# Mutations in a minibinder against a DUF317 domain-containing protein

The target is a DUF317 domain-containing protein from Actinomycetes.

Target sequence: MPADAPLTRSSFRKLSRITAPQQLPELPERHWTDAELTRVRRGVRARGMDERWHVFAEDDTVFVHRSWSGHGIYEVTFAPVTEDGSEDGGGWRIASAVVEADPQRYRSRGAEFERVTLELVLSAAVLGEPAEELRARQEKLLALPADGLPGSP

Starting binder sequence: NARERRRIRLLRRLRRLIRRRARVQRMRRRNAAESGDQALEQALEAEEDAVAQQIDQTLDELEEVDFKFHA

Computed backbone of the complex, before any changes:
């Protein structure tokens, strides 16, 4: 079983691309090691009904799709951290990301929610970290009234 | 309480949708093995896609009341 082979778009039966890309105004600030980004590039296939994400990469772009519908939700571009003179080959940061803005495909809950959710997917679903602080933050954001979310003045 | 009643309703809906998807998948396999009717295949594929989208939407609502289904 070649579990080490990176997943690609063709590893999944039915994916659809983001139809209305919108730049995320808030990005995760986490820096990722070379090893972490390599693991992210291998991707993840959702297993079971409560795993919601398929993840794969093409070059420095990571694609994050809902597992059931196959809808693309995020596309994330990584770039090397160039401000540090790291001896271990540097690290990586998220330089930009888009999210699906078509409400028929994805209901966004606002800039902070998407930032937290994106970091949570990469940290927990892909890297397997407990990500307890991110989960707690996401829970708090889900509990807020919808009036404070996207599309509100 | 209302949150628990909503959680139960959403879980029942999710289970129903997953069964419906499985049924559509069986119908697609049967069609492919027998007649290969293209019109029927297109209709069944559209139904499977619609059900899959409804599953995602139901899971979105479940995240609000049962954090087991979070990101």
């Amino acid at each position: 079983m070649p579990a080490d082979a990176p997943l690609t778009r063709s590893s999944f039966r039915k994916l659809s691309r983001i139809t209305a890309p919108q730049q995320l105004p808030e990005l995760p600030e986490r820096h990722w090691t070379d090893a972490e980004l390599t693991r992210v590039r291998r991707g993840v296939r959702a297993r079971g009904m409560d795993e919601r994400w398929h993840v794969f990469a093409e070059d420095d772009t990571v694609f994050v799709h809902r597992s059931w519908s196959g809808h693309g939700i995020y596309e994330v571009t990584f770039a090397p951290v160039t401000e540090d003179g790291s001896e271990d080959g540097g690290g990586w940061r998220i330089a930009s990301a888009v999210v699906e803005a078509d409400p028929q495909r994805y209901r966004s809950r606002g800039a902070e929610f998407e930032r937290v959710t994106l970091e949570l997917v990469l940290s927990a679903a892909v890297l397997g970290e407990p990500a307890e602080e991110l989960r707690a933050r996401q829970e708090k954001l889900l509990a807020l009234p919808a009036d404070g979310l996207p599309g509100s003045p | 309480n209302a949150r628990e009643r909503r959680r139960i309703r959403l879980l029942r809906r999710l289970r129903r949708l997953i069964r419906r998807r499985a049924r559509v998948q069986r119908m697609r396999r049967r069609n492919a093995a027998e007649s290969g009717d293209q019109a029927l295949e297109q209709a069944l594929e559209a139904e499977e896609d619609a059900v899959a989208q409804q599953i995602d939407q139901t899971l979105d609502e479940l995240e609000e009341v049962d954090f087991k289904f979070h990101a």

Every gain, loss and unchanged result below, like every structure, is computed rather than measured.

## Trial 1: Phe67Met

Phe67Met is predicted to bind about as well as the starting design. In the binder's C-terminal loop, Phe67 rests against target Glu139 and Leu142, and methionine reaches both, which suggests that this patch does not require an aromatic ring. Binder Ala71 also loses its contact with target Leu120, at no evident cost. The starting design remains the best design so far.

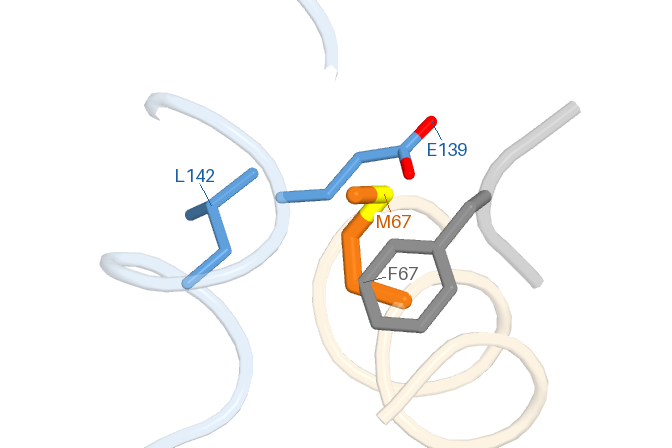
Phe67Met beside target Glu139 and Leu142, with the old binder laid onto the new pose, the old side chain in gray, the new one in orange and target residues in blue. Each close-up shows one of several predicted models, with close polar atoms joined by dashes; a bond that most other predictions lack is treated as absent in the text.

## Trial 2: Glu63Trp + Phe69His

The predicted effect of Glu63Trp + Phe69His is negative. On the binder's second helix, position 63 trades a salt bridge with target Arg52 for tryptophan contacts with target Phe113, Gln138 and Leu142. In the binder's loop, Phe69 lies against target Asp50, whereas histidine finds no stable partner. The binder also shifts, and its Ala71 leaves target Leu120. Either mutation could be responsible, and neither is kept.

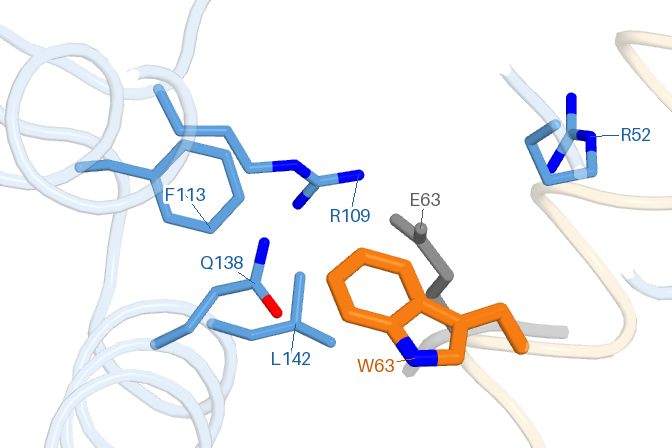
Glu63Trp with target Arg52, Arg109, Phe113, Gln138 and Leu142.

## Trial 3: Phe67Pro

Phe67Pro has a neutral predicted effect and is not carried forward. Proline gives up the contact with target Leu142 and only grazes target Glu139. Since it both removes the aromatic ring and constrains the loop backbone, the contacts at binder position 67 probably contribute little.

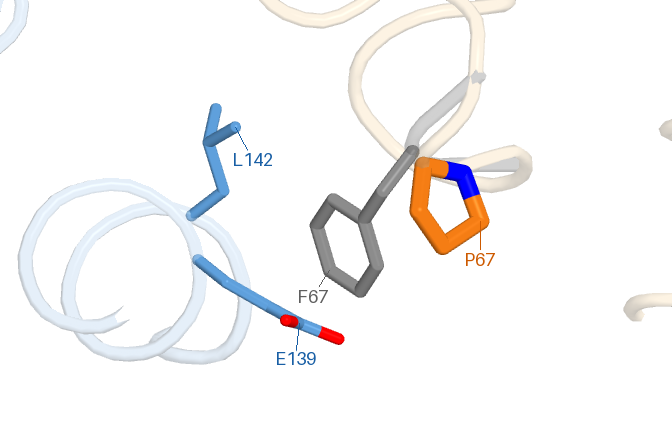
Phe67Pro next to target Glu139 and Leu142.

## Trial 4: Arg21Met

Arg21Met leaves predicted binding about the same. Arg21, on the binder's first helix, lies against target Trp68, which methionine only brushes. Neither the positive charge nor close contact from this position appears essential. The starting design is retained.

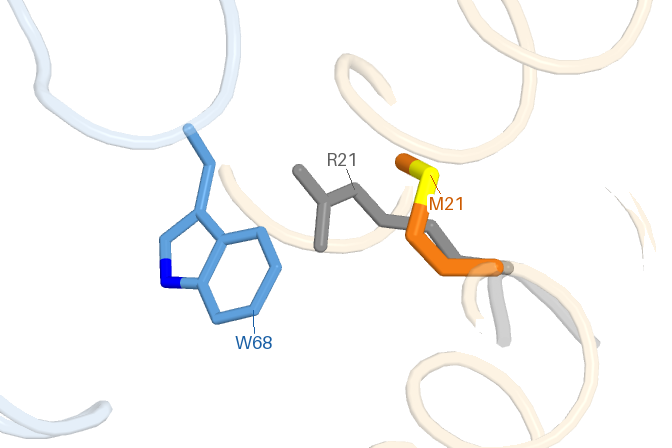
Arg21Met beside target Trp68.

## Trial 5: Asp56Tyr + Phe67Tyr

Asp56Tyr + Phe67Tyr is predicted to bind far worse. On the binder's second helix, Asp56 forms a salt bridge with target Arg52, touches target Arg66 and hydrogen-bonds to both the backbone and side chain of target Ser69. The variant cannot be placed reliably on the target, so its contacts are unknown. Because binder position 67 tolerates other replacements, a bulky ring in the polar network around Asp56 is the likelier cause, although this trial does not separate the two.

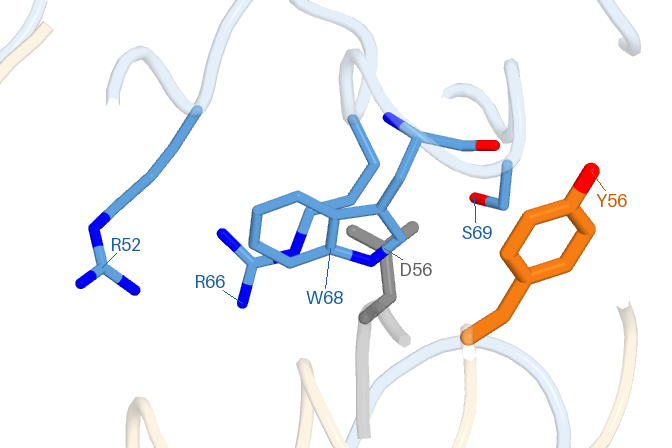
Asp56Tyr with target Arg52, Arg66, Trp68 and Ser69.

## Trial 6: Arg28Lys

The predicted effect of Arg28Lys is neutral. Arg28, on the binder's first helix, sits near target Arg13, a potentially repulsive pairing. Lysine keeps the positive charge but has no lasting contact with the target. Ending that close approach brings no evident benefit, and arginine stays.

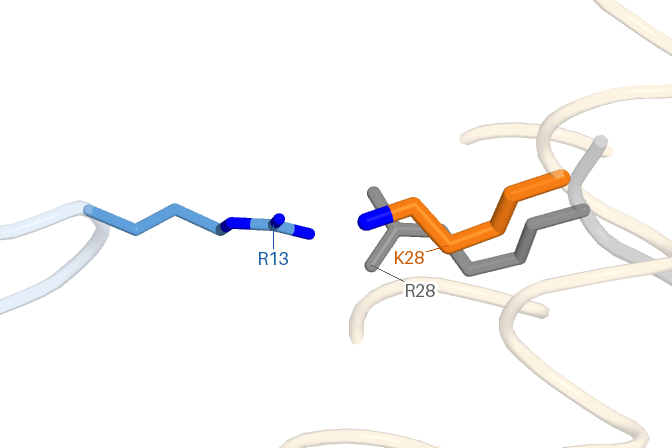
Arg28Lys near target Arg13.

## Trial 7: Ile18Leu + Glu64Pro

With Ile18Leu + Glu64Pro, the design is predicted to bind worse. Leucine preserves the contacts that Ile18, on the binder's first helix, makes with target Met49 and Trp68. On the second helix, proline replaces salt bridges to target Arg107 and Arg109 with contacts to target Gln138 and Leu142. The binder moves, and its loop loses contact with target Glu139 and Leu120. Proline removes a charge and tends to disrupt helices, making it the more plausible cause, though it is not tested alone.

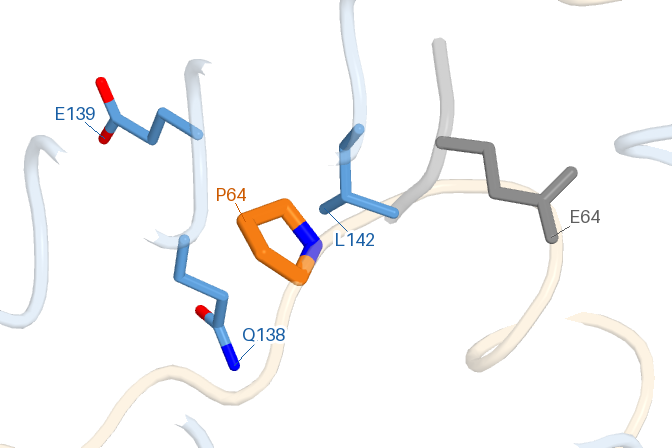
Glu64Pro with target Gln138, Glu139 and Leu142, the old binder overlaid on the new pose.

## Trial 8: Glu64Asp

Glu64Asp is predicted to bind about as well as the best design so far. The shorter acid still bridges to target Arg107 and Arg109, suggesting that charge matters more here than length. Binder Asp56 gains a contact with target Ser69, and binder Glu63 a salt bridge with target Arg109, but these bring no clear advantage and the mutation is not kept.

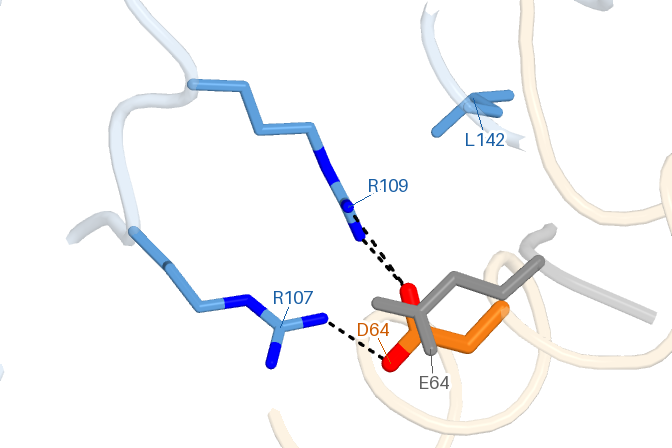
Glu64Asp with target Arg107, Arg109 and Leu142.

## Trial 9: Leu59Thr

Leu59Thr has a large negative predicted effect. Leu59, on the binder's second helix, nestles against target Arg52 and Trp68, and with threonine no dependable bound arrangement emerges. Threonine is shorter, more polar and less suited to a helix, so it probably cannot cover the tryptophan ring and the nonpolar stem of the arginine as leucine does.

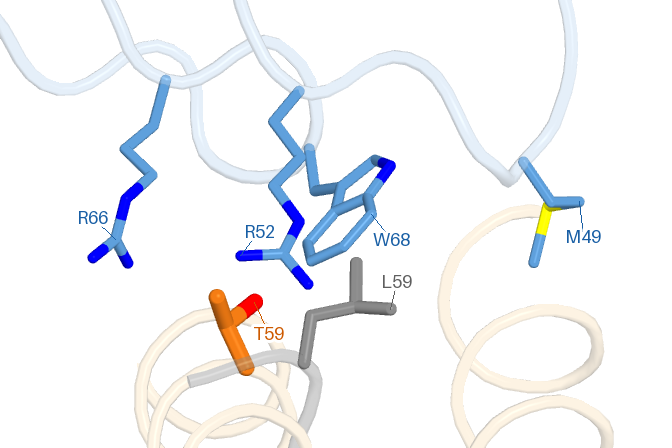
Leu59Thr among target Met49, Arg52, Arg66 and Trp68.

## Trial 10: Asp56Trp

Asp56Trp is predicted to bind far worse. The variant's position on the target is uncertain, but this single mutation shows that a change at binder position 56 is enough for a large loss. Tryptophan lacks the carboxylate that accepts hydrogen bonds from target Ser69, and it is probably too large for the space beside target Arg52 and Arg66.

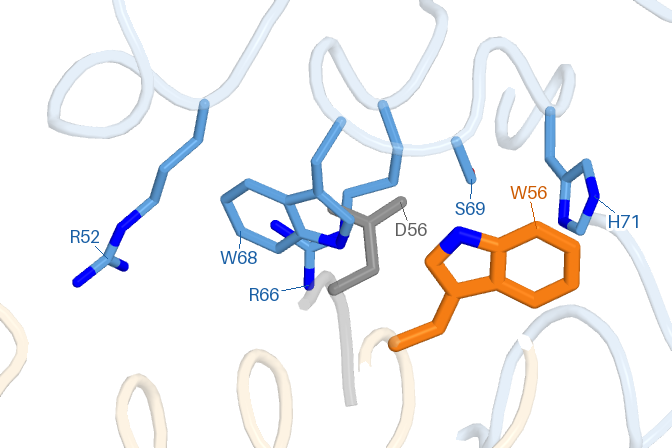
Asp56Trp with target Arg52, Arg66, Trp68, Ser69 and His71.

## Trial 11: Leu59Gln + Glu63Lys

The predicted effect of Leu59Gln + Glu63Lys is strongly negative. No trustworthy complex results, so any explanation rests on the old contacts. Glutamine puts a polar amide where leucine meets target Arg52 and Trp68, and lysine reverses a charge that pairs with that same arginine. The loss resembles that of Leu59Thr, but both mutations may contribute.

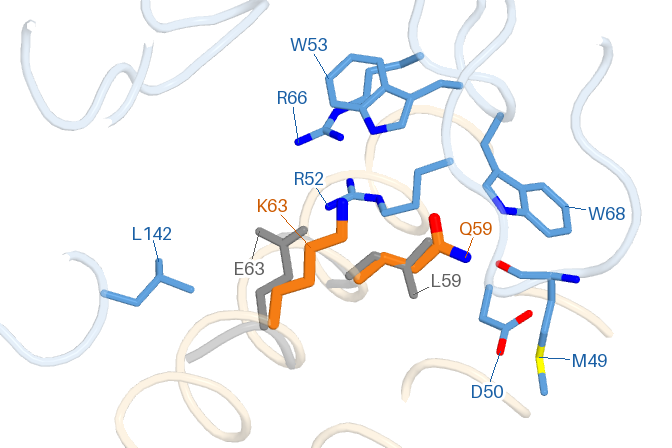
Leu59Gln + Glu63Lys laid onto the earlier design's pose, with target Met49, Asp50, Arg52, Trp53, Arg66, Trp68 and Leu142.

## Trial 12: Glu45Ile + Ile55Glu

Glu45Ile + Ile55Glu is predicted to bind far worse. Both positions are on the binder's second helix, where Glu45 pairs with target Lys14 and Ile55 sits against target Trp68. The variant has no well-defined placement. Isoleucine cannot form the salt bridge, and glutamate would be costly to bury against an aromatic ring, but the share of each is unresolved.

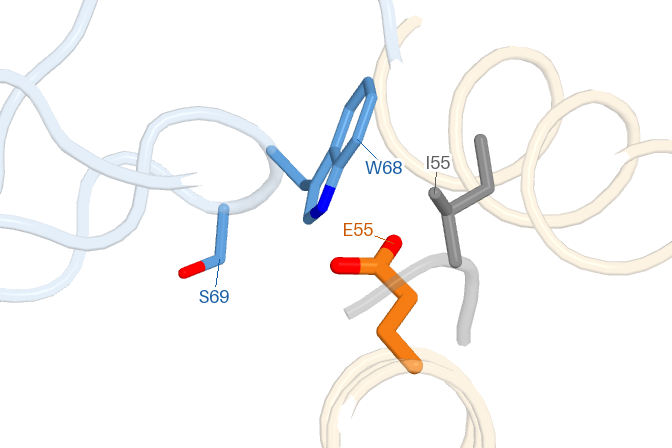
Ile55Glu beside target Trp68 and Ser69.

## Trial 13: Glu64Tyr

For Glu64Tyr, the predicted effect is negative. The salt bridges to target Arg107 and Arg109 give way to a glancing contact with Arg109, and binder Ala71 parts from target Leu120. Together with the neutral aspartate and the unfavorable proline-containing variant, this suggests that these target arginines are best matched by an acid at binder position 64.

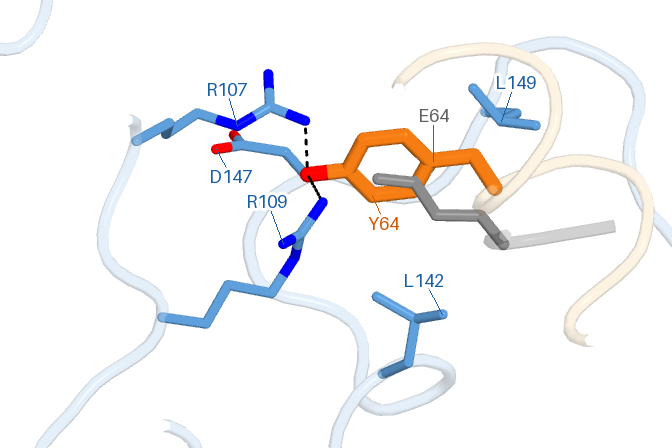
Glu64Tyr with target Arg107, Arg109, Leu142, Asp147 and Leu149.

## Trial 14: Phe67Glu

Phe67Glu makes little difference to predicted binding. The ring's contacts with target Glu139 and Leu142 disappear, and the new carboxylate sits near the like charge of Glu139. Tolerance of even this mismatch supports a minor role for binder position 67. The starting design is still the best design so far.

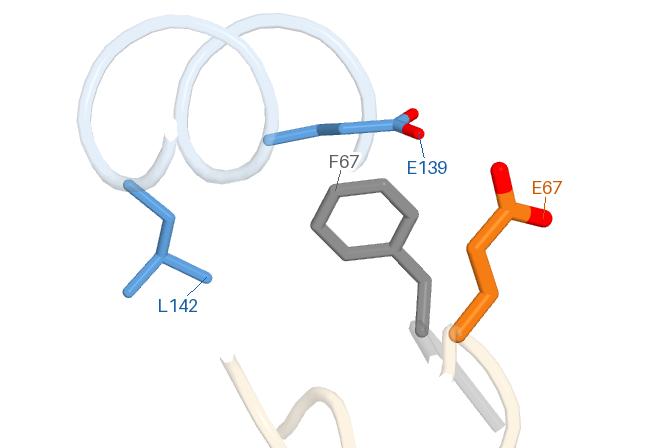
Phe67Glu near target Glu139 and Leu142.

## Trial 15: Arg21His + Leu59Phe

Arg21His + Leu59Phe is predicted to bind better, and both mutations are carried forward. Binder His21 contacts target Trp68, as arginine does. Binder Phe59 keeps leucine's contacts with target Arg52 and Trp68 and extends to target Asp50, while binder Asp56 now also touches Trp68. A larger nonpolar side chain may fill this site more completely, which would fit the losses in variants with threonine or glutamine at position 59. Neither mutation is tested alone, however, so the gain belongs to the pair.

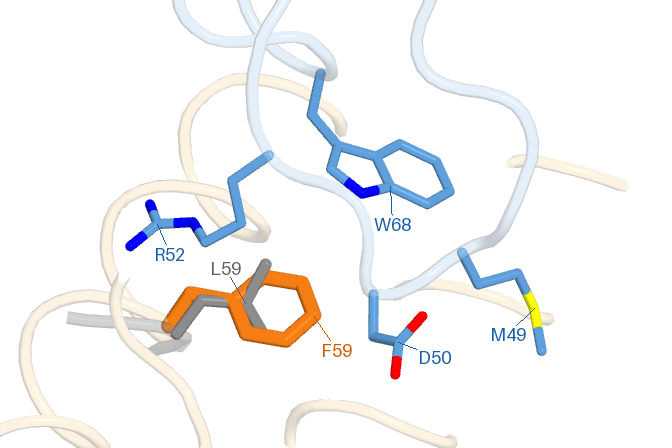
Leu59Phe among target Met49, Asp50, Arg52 and Trp68.

## Trial 16: Glu45Asp + Asp56Met

Glu45Asp + Asp56Met is predicted to bind far worse than the best design so far. Binder Asp45 loses the salt bridge to target Lys14 and only skims that residue and target Arg13. Binder Met56 touches target Arg66 and Ser69 but has none of aspartate's hydrogen bonds or its salt bridge. Binder Asp60 also loses its salt bridges to target Arg52 and Arg66, and binder Gln53 leaves target His71.

New contacts, from binder Leu14 to target Met49 and from the backbone of binder Phe69 to target Arg52, do not compensate. Disruption of the polar network would fit the other replacements of Asp56, although the shorter acid at position 45 may add to the loss.

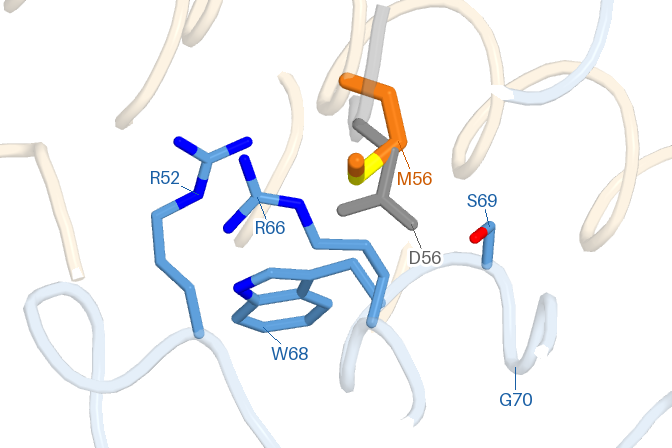
Asp56Met with target Arg52, Arg66, Trp68, Ser69 and Gly70.

## Trial 17: Gln53Leu

The predicted effect of Gln53Leu is positive, and the variant becomes the best design so far. At this position on the binder's second helix, both side chains lie against target His71. Leucine may offer the ring a better nonpolar surface, and it also favors a helix. Elsewhere, binder Glu64 gains a salt bridge with target Arg107, while binder Asp56 loses its bridge with target Arg52. The importance of Asp56 may therefore lie more in its compact shape and hydrogen bonds than in that charge pair.

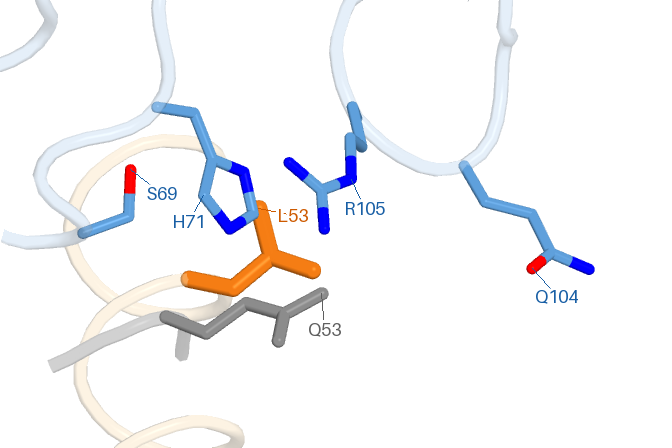
Gln53Leu with target Ser69, His71, Gln104 and Arg105.

## Trial 18: Ala71Val

Ala71Val leaves predicted binding essentially unchanged and is not kept. At the binder's C terminus, valine maintains the contact with target Leu120 but lacks the hydrogen bond from alanine's backbone to target Trp53. The added nonpolar bulk may offset that loss, or the end of the loop may simply matter little.

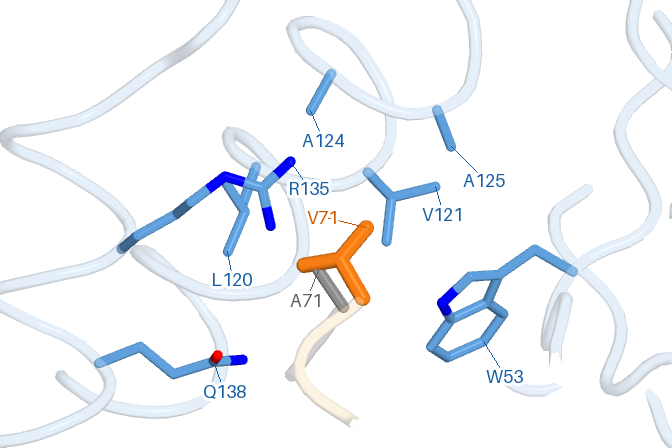
Ala71Val with target Trp53, Leu120, Val121, Ala124, Ala125, Arg135 and Gln138.

## Trial 19: Glu63Ala

Glu63Ala is predicted to bind better and is kept. In the best design so far, binder Glu63 forms a salt bridge with target Arg109, whereas alanine makes only a marginal contact with target Leu142. This local exchange does not explain the gain. The smaller side chain may let the binder's loop settle against the target, since its Phe67 and Ala71 gain contacts with target Leu142 and the backbone of its His70 hydrogen-bonds to target Arg52.

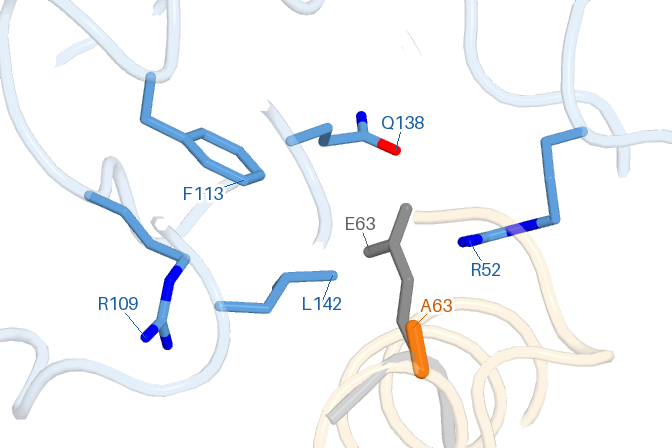
Glu63Ala with target Arg52, Arg109, Phe113, Gln138 and Leu142.

## The resulting design: Arg21His + Gln53Leu + Leu59Phe + Glu63Ala

The best design overall carries these four mutations. It is predicted to bind far better than the starting design, and its interface is modelled with confidence.

Final binder sequence: NARERRRIRLLRRLRRLIRRHARVQRMRRRNAAESGDQALEQALEAEEDAVALQIDQTFDELAEVDFKFHA

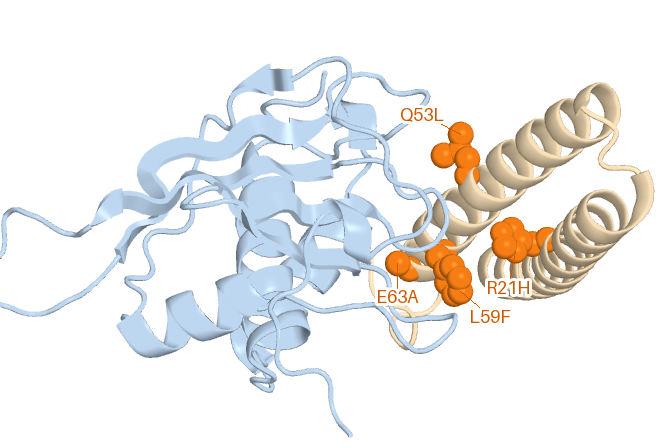
The whole final complex, with the target in pale blue, the binder in pale orange and the side chains that differ from the start as orange spheres.

## What the predictions favor against this target

The predictions favor a binder that surrounds target Trp68 with mostly nonpolar side chains: Ala52, Ile55 and Phe59 from the second helix, joined by Ile18 and His21 from the first. Binder position 59 is best served by a large hydrophobic residue, and in the final design its phenylalanine also reaches target Met49, Asp50 and Arg52. Leucine is preferred to glutamine at binder position 53, against target Ser69 and His71.

Beside this patch, the predictions favor aspartate at binder position 56, hydrogen-bonded to target Ser69 and the backbone of target Trp68. Other acids along the same helix meet the target's basic residues: Glu45 and Asp49 pair with target Lys14, Glu48 with target Arg13, Asp60 with target Arg52 and Arg66, and Glu64 with target Arg109. Of these, only position 64 is varied alone, and either acid serves there. Alanine is favored over glutamate at binder position 63, while position 67 accepts varied side chains.

The changes to avoid are bulky replacements for binder Asp56, polar residues at position 59 and loss of the acid at position 64. A charge at position 55, loss of the salt bridge at position 45 and proline in the second helix also look unfavorable, though that evidence comes only from paired mutations.